An antibody against a DUF4286 family protein

The target is a DUF4286 family protein from Chloroflexota, possibly a single domain of it.

Target sequence: MAKYYYFAFSDCNDLDREEEYNDWYANTHIPDMLETPGMIRATRWESADSEDKTVRKYLALYEFETDDLEDFNQKVAVVGKSTMDRGRFSDLPIFDPGNVPRIYKQIMPAKEADTDKQKEWLERM

Its site spans helix, strand and loop, mixing hydrophobic and charged side chains. The binder is an antibody Fv.

Starting sequences: VH: EVQLVESGGGLVQPGGSLRLSCAASEFTLSDNTMSWVRQAPGKGLEWVSVIYNSGDTYYADSVKGRFTISRDSSKNTLYLQMNSLRAEDTAVYYCARSLSGFGLEYWGQGTLVTVSS VL: DIQMTQPPSPLFASVGDRVTITCRASQSFFIIVAWYQQKPGKAPKLLIYKNSDLQSGVPSRFSGSGSETEFTLTISSLQPDDFATYYCQQTYVVPWTFGQGTKVEIK

Backbone model:
């Protein structure tokens, strides 16, 4: 089993409905996609640089485990089709052109910050 | 009823420019996702460009850098500015309104653009 | 870019036949398909959106189905008005690419 992140960048195509878009993504879309076998957790993020129009405004970050990426992608497609057939997809997202899944394999464990060193820096500042 | 009327087609030389217009009635154009689709004589449909409610725009690779989609809310009109025209741009050009991003529900009658020496 | 492939034209059929037109996508992720009918000299007409939803005013003999990479338009009993060219289109991720079209002709 290997652990991965999937990066889903998007924009909302209707600025008057942006609250609806974010609510749908968080409360409908992400929970539905998390039903996919192998999914661990997901979070949503907004770009901190609101003036840079060359990047998507939103990111959905999915964490998952699998020993076979192709098998995992097929399961995602099955879940995605089911949710669409049940009318649970939104017309509001713009996904990145060329929309190749941005999947990254984990190559190191999480490394924690040294808060004692941070305190030393704050004292010097 | 919803109507879309294209205009501005005609004969133009290679390397030339042309601006197509699409007048909308019975709906607010700028509140809707709008597209241009073209069809070369005797050929299939080719998606050209979209403008979303947000104002974001996207283009087919075959026209990117040469064509610009835009709109004018005060005139309720969609435009396609076509620069550096080539013979392969010869087609009937349709404007269309998107059904909430899941298809093109209303189409105009089309306007013919012929690029020829 | 997502490519949409339809079988070669023409497809020959008789009035009353069950007609099935396929459309294959080059990838299986987030494919949402619309189907259009076009007659000579006319703009296309939307028949099916979101893979299987019937557009208002379209006869119930038309249906859409499919998942992953294979999508199907079915005409349950072909009528004289149904001799036309049919296009599929991928509509969710830009570019919104069309298939090549399948012309249904009288046998």
């Amino acid at each position: 089993m290997a652990k991965y992140y999937y990066f889903a960048f998007s924009d909302c195509n209707d600025l008057d409905r942006e609250e609806e878009y974010n609510d749908w993504y968080a409360n409908t879309h992400i929970p539905d996609m998390l039903e996919t076998p192998g999914m661990i957790r997901a979070t949503r993020w907004e770009s901190a640089d609101s003036e840079d129009k060359t990047v998507r405004k939103y990111l959905a970050l999915y964490e998952f485990e699998t020993d076979d990426l192709e098998d995992f992608n097929q399961k995602v497609a099955v879940v995605g089709k089911s949710t669409m057939d049940r009318g649970r997809f939104s017309d509001l997202p713009i996904f990145d052109p060329g929309n190749v899944p941005r999947i990254y394999k984990q190559i190191m464990p999480a490394k924690e910050a040294d808060t004692d060193k941070q305190k030393e820096w704050l004292e010097r500042m | 009823e919803v109507q879309l009327v294209e205009s501005g087609g005609g004969l133009v030389q290679p390397g030339g420019s042309l601006r197509l217009s699409c007048a909308a009635s019975e709906f607010t154009l700028s509140d809707n996702t709008m597209s241009w689709v073209r069809q070369a004589p005797g050929k299939g449909l080719e998606w050209v460009s979209v403008i979303y409610n947000s104002g974001d725009t996207y283009y087919a690779d075959s026209v990117k850098g040469r064509f610009t989609i835009s709109r004018d809310s005060s005139k309720n009109t969609l435009y396609l500015q076509m620069n550096s025209l080539r013979a392969e741009d010869t087609a009937v050009y349709y404007c269309a309104r998107s059904l909430s991003g899941f298809g093109l529900e209303y189409w105009g009658q089309g306007t013919l653009v012929t690029v020829s020496s | 870019d997502i490519q949409m492939t339809q079988p070669p034209s023409p497809l020959f059929a008789s009035v009353g036949d069950r007609v099935t037109i396929t459309c294959r996508a080059s990838q299986s992720f987030f494919i949402i398909v619309a189907w259009y009918q076009q007659k000579p000299g006319k703009a296309p007409k939307l028949l099916i959106y979101k893979n299987s939803d019937l557009q208002s005013g379209v006869p119930s003999r038309f249906s859409g189905s499919g998942s992953e990479t294979e999508f199907t338009l079915t005409i349950s009993s072909l009528q004289p008005d149904d001799f036309a060219t049919y296009y599929c289109q991928q509509t969710y991720v830009v570019p919104w690419t069309f298939g090549q079209g399948t012309k249904v002709e009288i046998k």

Antibody residues are labelled heavy or light and numbered sequentially along each chain; all other residues are the target's. Every structure and outcome here comes from computation, not measurement.

The first design combines heavy S54W with light Y92N, and the result is a large predicted loss. Originally, heavy Ser54 makes a backbone hydrogen bond with Asn13, while light Tyr92 rests against Phe89 and Phe95. The variant has no reliable pose, and either swap could be responsible.

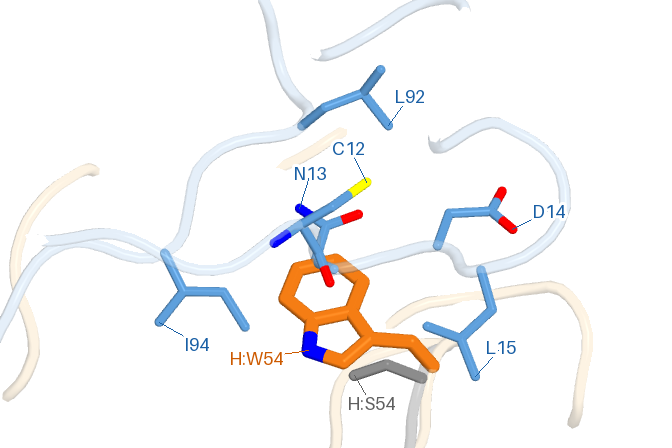
Heavy S54W overlaid on the earlier pose near Asn13 and Leu15, with the old side chain gray, the new one orange and target residues blue. Here and below, any dashes link polar atoms that lie close in one sampled model; the text counts only contacts that most of the models share.

Light F30T with light Y92R is expected to reduce affinity sharply. Both original rings touch Phe89, and no convincing complex forms without them. Polar or charged replacements probably suit this hydrophobic surface poorly.

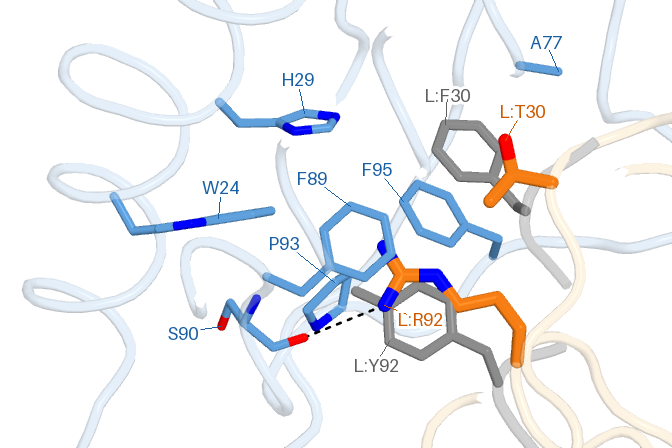
Light F30T and Y92R near Phe89 and Phe95.

Pairing heavy Y52W with heavy S54T brings a large predicted loss. Heavy Tyr52 lies against Asn13 and Ile94, close to heavy Ser54. Enlarging both may crowd the CDR-H2 loop, though the new pose is too uncertain to tell.

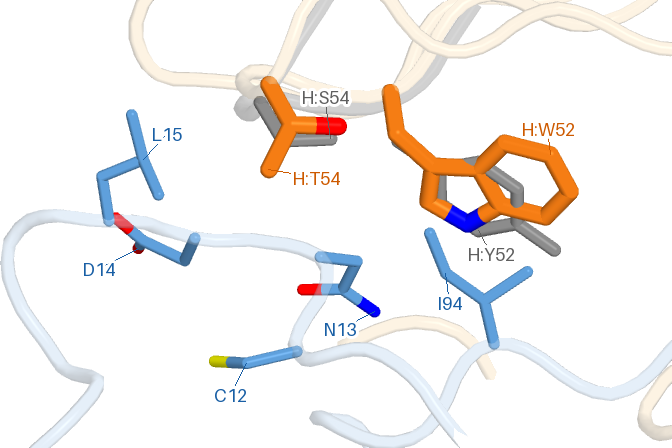
Heavy Y52W and S54T near Asn13 and Ile94.

Heavy N53D and heavy S100L together give a predicted loss. Heavy Asn53 hydrogen-bonds to Asp14, and heavy Ser100 touches Asp91. The swaps would put a like charge beside one aspartate and a hydrocarbon beside the other, but no dependable pose confirms either problem.

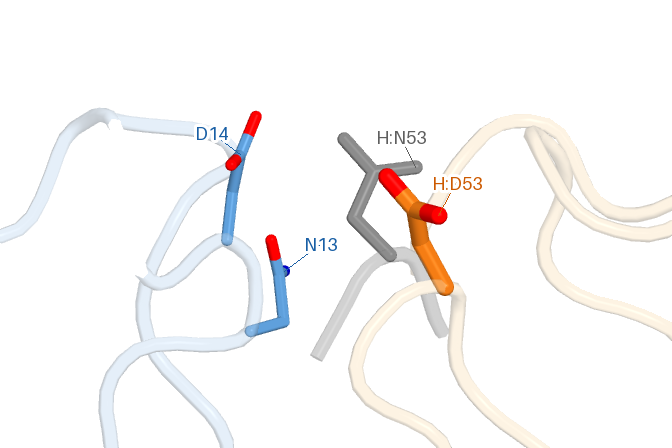
Heavy N53D near Asn13 and Asp14.

A design with heavy D31L and heavy S54N is expected to reduce affinity. Heavy position 31 has no lasting target contact before or after. Heavy Asn54 keeps the backbone bond to Asn13, adds a hydrogen bond to the Cys12 backbone and touches Leu15. These contacts do not account for the loss.

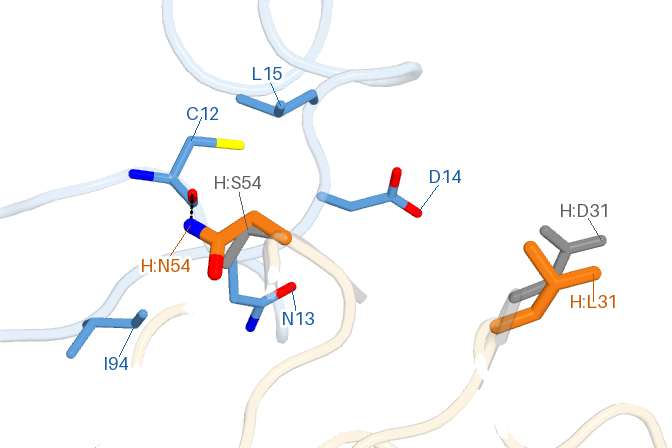
Heavy D31L and S54N, with Cys12, Asn13 and Leu15.

Heavy S54L alone produces a large predicted loss. The serine's well-defined contact with Asn13 gives way to an unresolved pose, suggesting that a bulky hydrophobic group fits badly against this polar loop.

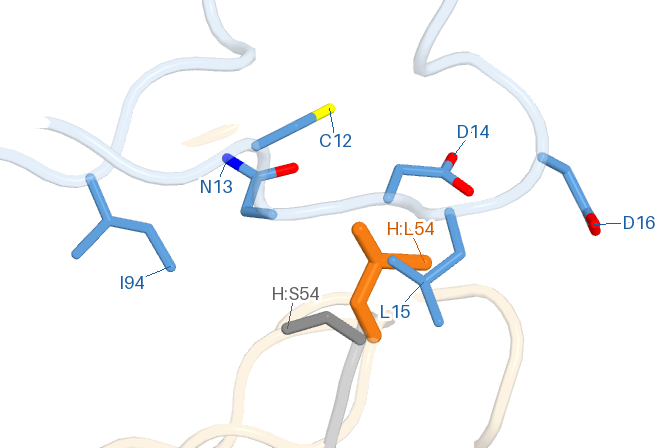
Heavy S54L overlaid on the earlier pose near Asn13, Asp14 and Leu15.

Heavy S54R is expected to reduce affinity greatly. Despite the aspartates nearby, arginine yields no trustworthy complex. Since no replacement tried here improves on serine, a small side chain probably best lets the backbone approach Asn13.

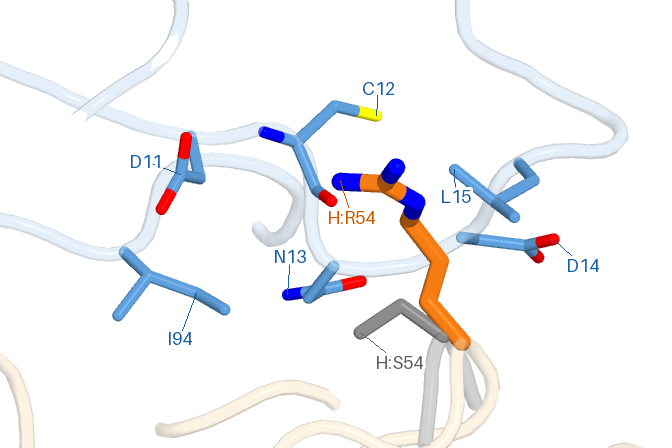
Heavy S54R overlaid on the earlier pose near Asp11, Asn13 and Asp14.

Heavy N53G with heavy D56K gives a predicted gain. Heavy Asp56 sits near the like-charged Asp11, whereas lysine forms a salt bridge with it and still touches Ile94. Heavy Gly53 gives up the hydrogen bond to Asp14 and only grazes Asn13. Turning repulsion into attraction is the likelier cause, although the swaps are not tested separately. Both carry forward.

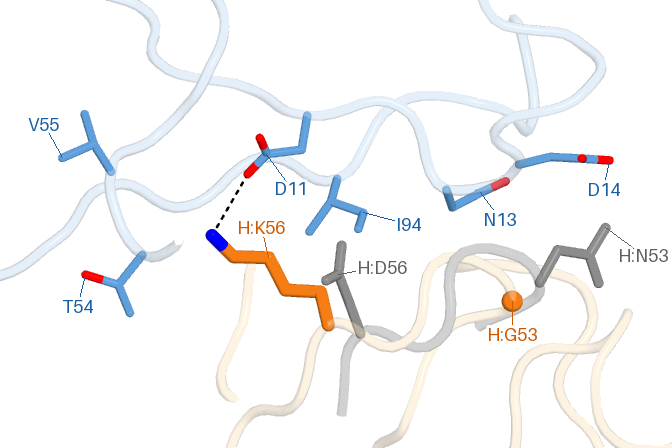
Heavy N53G and D56K near Asp11, Asn13, Asp14 and Ile94.

Adding heavy Y52A and light Y92F is expected to enhance affinity, and both join the best design so far. Heavy Ala52 retains contact with Asn13 but leaves Ile94, and heavy Tyr58 gains a hydrogen bond to Asp11, perhaps because the loop has more room to settle. Light Phe92 still meets Phe89 and Phe95, so the tyrosine hydroxyl seems dispensable.

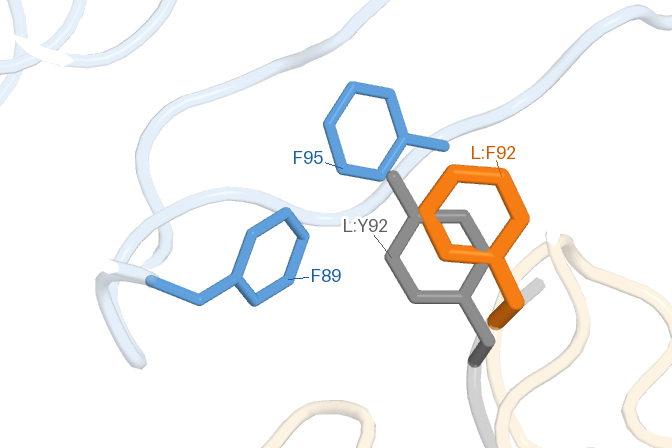
Light Y92F beside Phe89 and Phe95.

Light I32F leads to a predicted loss. The ring touches Met84 and Phe89 just as isoleucine does, but heavy Phe102 loses Phe89, light Glu68 loses Ala77, and heavy Asp31 comes near the like-charged Asp16. The extra bulk appears to shift the antibody.

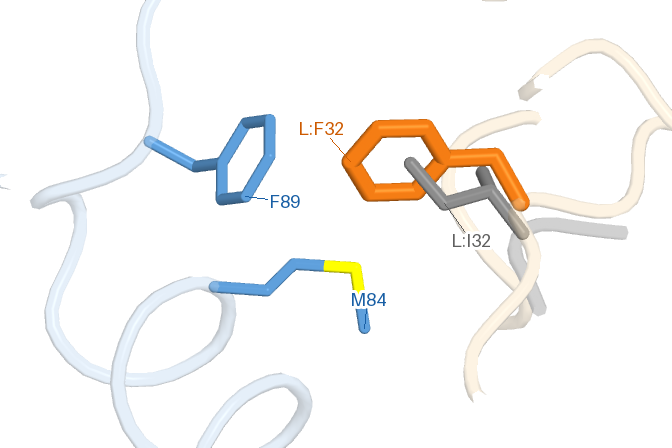
Light I32F beside Met84 and Phe89.

With heavy Y58Q, the design suffers a large predicted loss and has no credible pose. Heavy Tyr58 hydrogen-bonds to Asp11 while lying against Ile94 and Asp96. Glutamine can form hydrogen bonds too, but it lacks the broad, rigid ring that probably supports this packing.

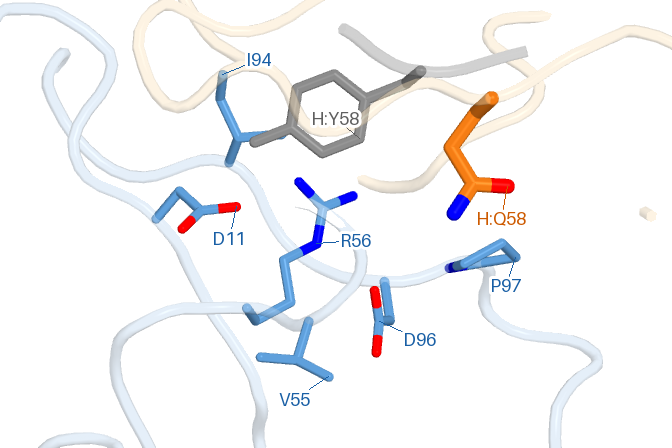
Heavy Y58Q near Asp11, Ile94 and Asp96.

Heavy K56P with light V93W is expected to reduce affinity steeply. Proline still touches Asp11 but cannot form the salt bridge. Light Trp93 keeps the valine's contacts with Phe95 and Pro97 and reaches Arg102, yet light-chain contacts with Phe89, Met84 and Ala77 drop away. Lost charge and added bulk may both contribute.

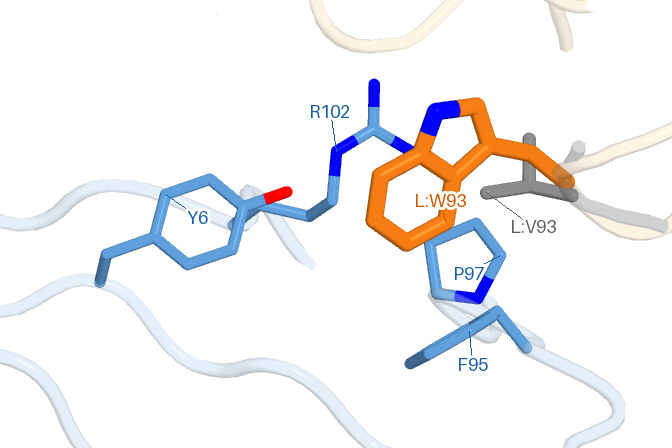
Light V93W near Phe95, Pro97 and Arg102.

Heavy G101P and light N51D yield a predicted gain, and both are kept. In CDR-H3, where glycine makes no consistent contact, proline nestles against Asp91 and Pro93 and may stiffen the loop; heavy Ser100 now hydrogen-bonds to the Pro93 backbone. Light Asn51 only brushes Met84, whereas aspartate packs against it and forms a salt bridge with Lys81. Either swap could supply the benefit.

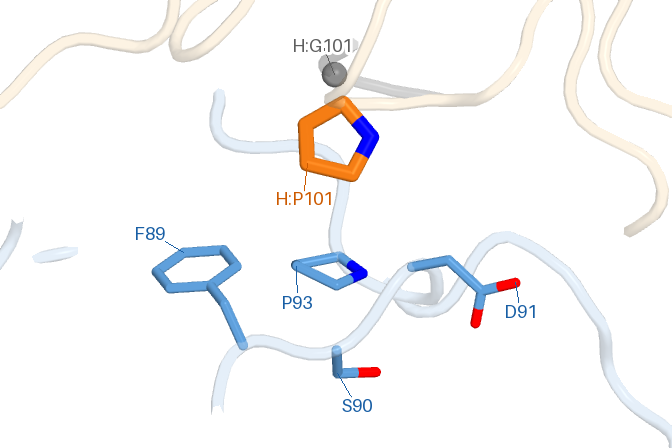
Heavy G101P near Phe89, Asp91 and Pro93.

Heavy A52F plus heavy K56N is expected to reduce affinity. The antibody adopts a different pose: heavy Phe52 leaves Asn13 for Glu70, Asp71 and Gln74, and heavy Asn56 hydrogen-bonds to Asp71 in place of the salt bridge to Asp11. Restoring a ring while removing the charge plausibly undermines the earlier arrangement.

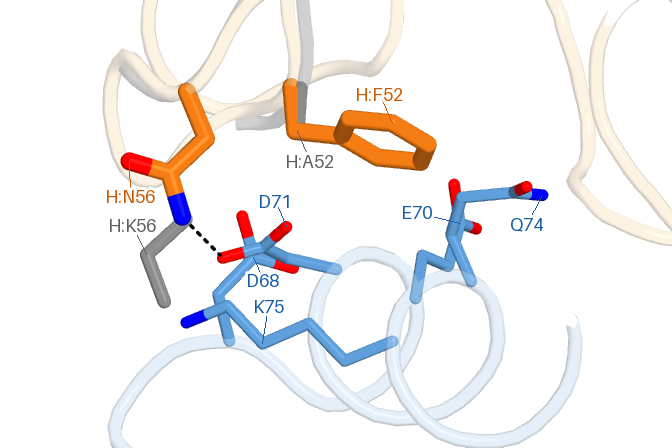
Heavy A52F and K56N near Glu70, Asp71 and Gln74, with the earlier binder overlaid on this design's pose.

For light Q27Y with light K50I, the outcome is a predicted loss. Light Tyr27 touches Arg102 but lacks the glutamine's hydrogen bond to it. Light Ile50 keeps the contact with Met84 and adds a backbone hydrogen bond to Lys81. That apparently fails to compensate, as heavy Pro101 also parts from Pro93, heavy Phe102 from Ser90 and light Phe30 from Phe89.

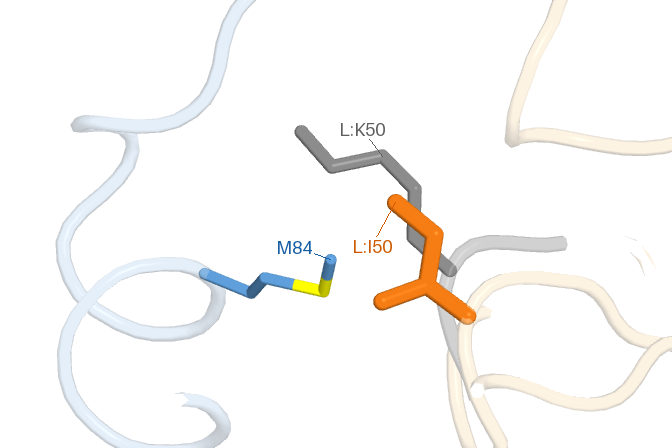
Light K50I beside Met84.

Light V94L is expected to enhance affinity and is retained. Leucine preserves the valine's backbone hydrogen bond with Phe95, and its longer side chain reaches the target's Ile94 and Asp96. Heavy Lys56 also picks up Val55. Fuller packing along the target strand is the likely explanation.

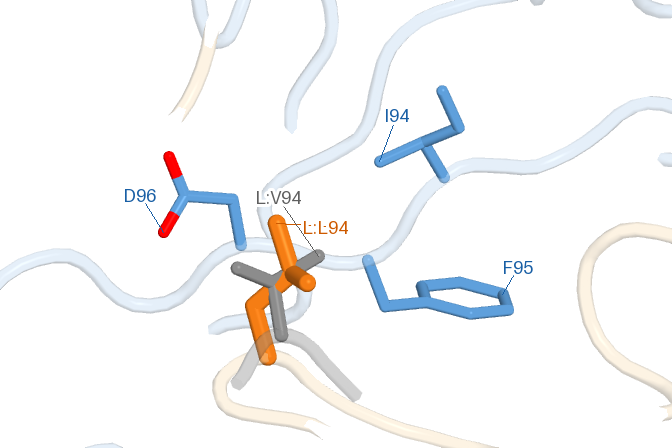
Light V94L beside the target's Ile94, Phe95 and Asp96.

The best design overall carries heavy Y52A, N53G, D56K and G101P with light N51D, Y92F and V94L. It shows a large predicted gain over the start and a confidently modelled interface.

Final sequences: VH: EVQLVESGGGLVQPGGSLRLSCAASEFTLSDNTMSWVRQAPGKGLEWVSVIAGSGKTYYADSVKGRFTISRDSSKNTLYLQMNSLRAEDTAVYYCARSLSPFGLEYWGQGTLVTVSS VL: DIQMTQPPSPLFASVGDRVTITCRASQSFFIIVAWYQQKPGKAPKLLIYKDSDLQSGVPSRFSGSGSETEFTLTISSLQPDDFATYYCQQTFVLPWTFGQGTKVEIK

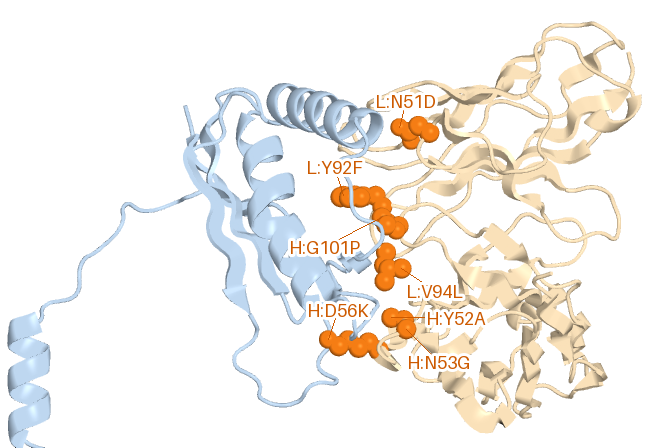
The final complex, with the target pale blue, the antibody pale orange and the changed side chains as orange spheres.

The predictions favor a binder that covers the hydrophobic surface around Met84, Phe89, Ile94 and Phe95 with closely fitted side chains: aromatic rings at light 30, light 92 and heavy 102, isoleucine at light 32, leucine at light 94 and proline at heavy 101. Tyrosine at heavy 58 supplies both packing and a hydrogen bond to Asp11. Around this core they favor complementary partners, with heavy Lys56 facing Asp11, light Asp51 facing Lys81 and light Gln27 facing Arg102, and small residues at heavy 52 to 54 that let the backbone meet Asn13.

The clearest things to avoid, supported by single swaps, are bulk at heavy 54 or light 32 and trading the heavy 58 ring for glutamine. Paired swaps argue more tentatively against polar replacements beside Phe89 and against giving up the positive charge at heavy 56.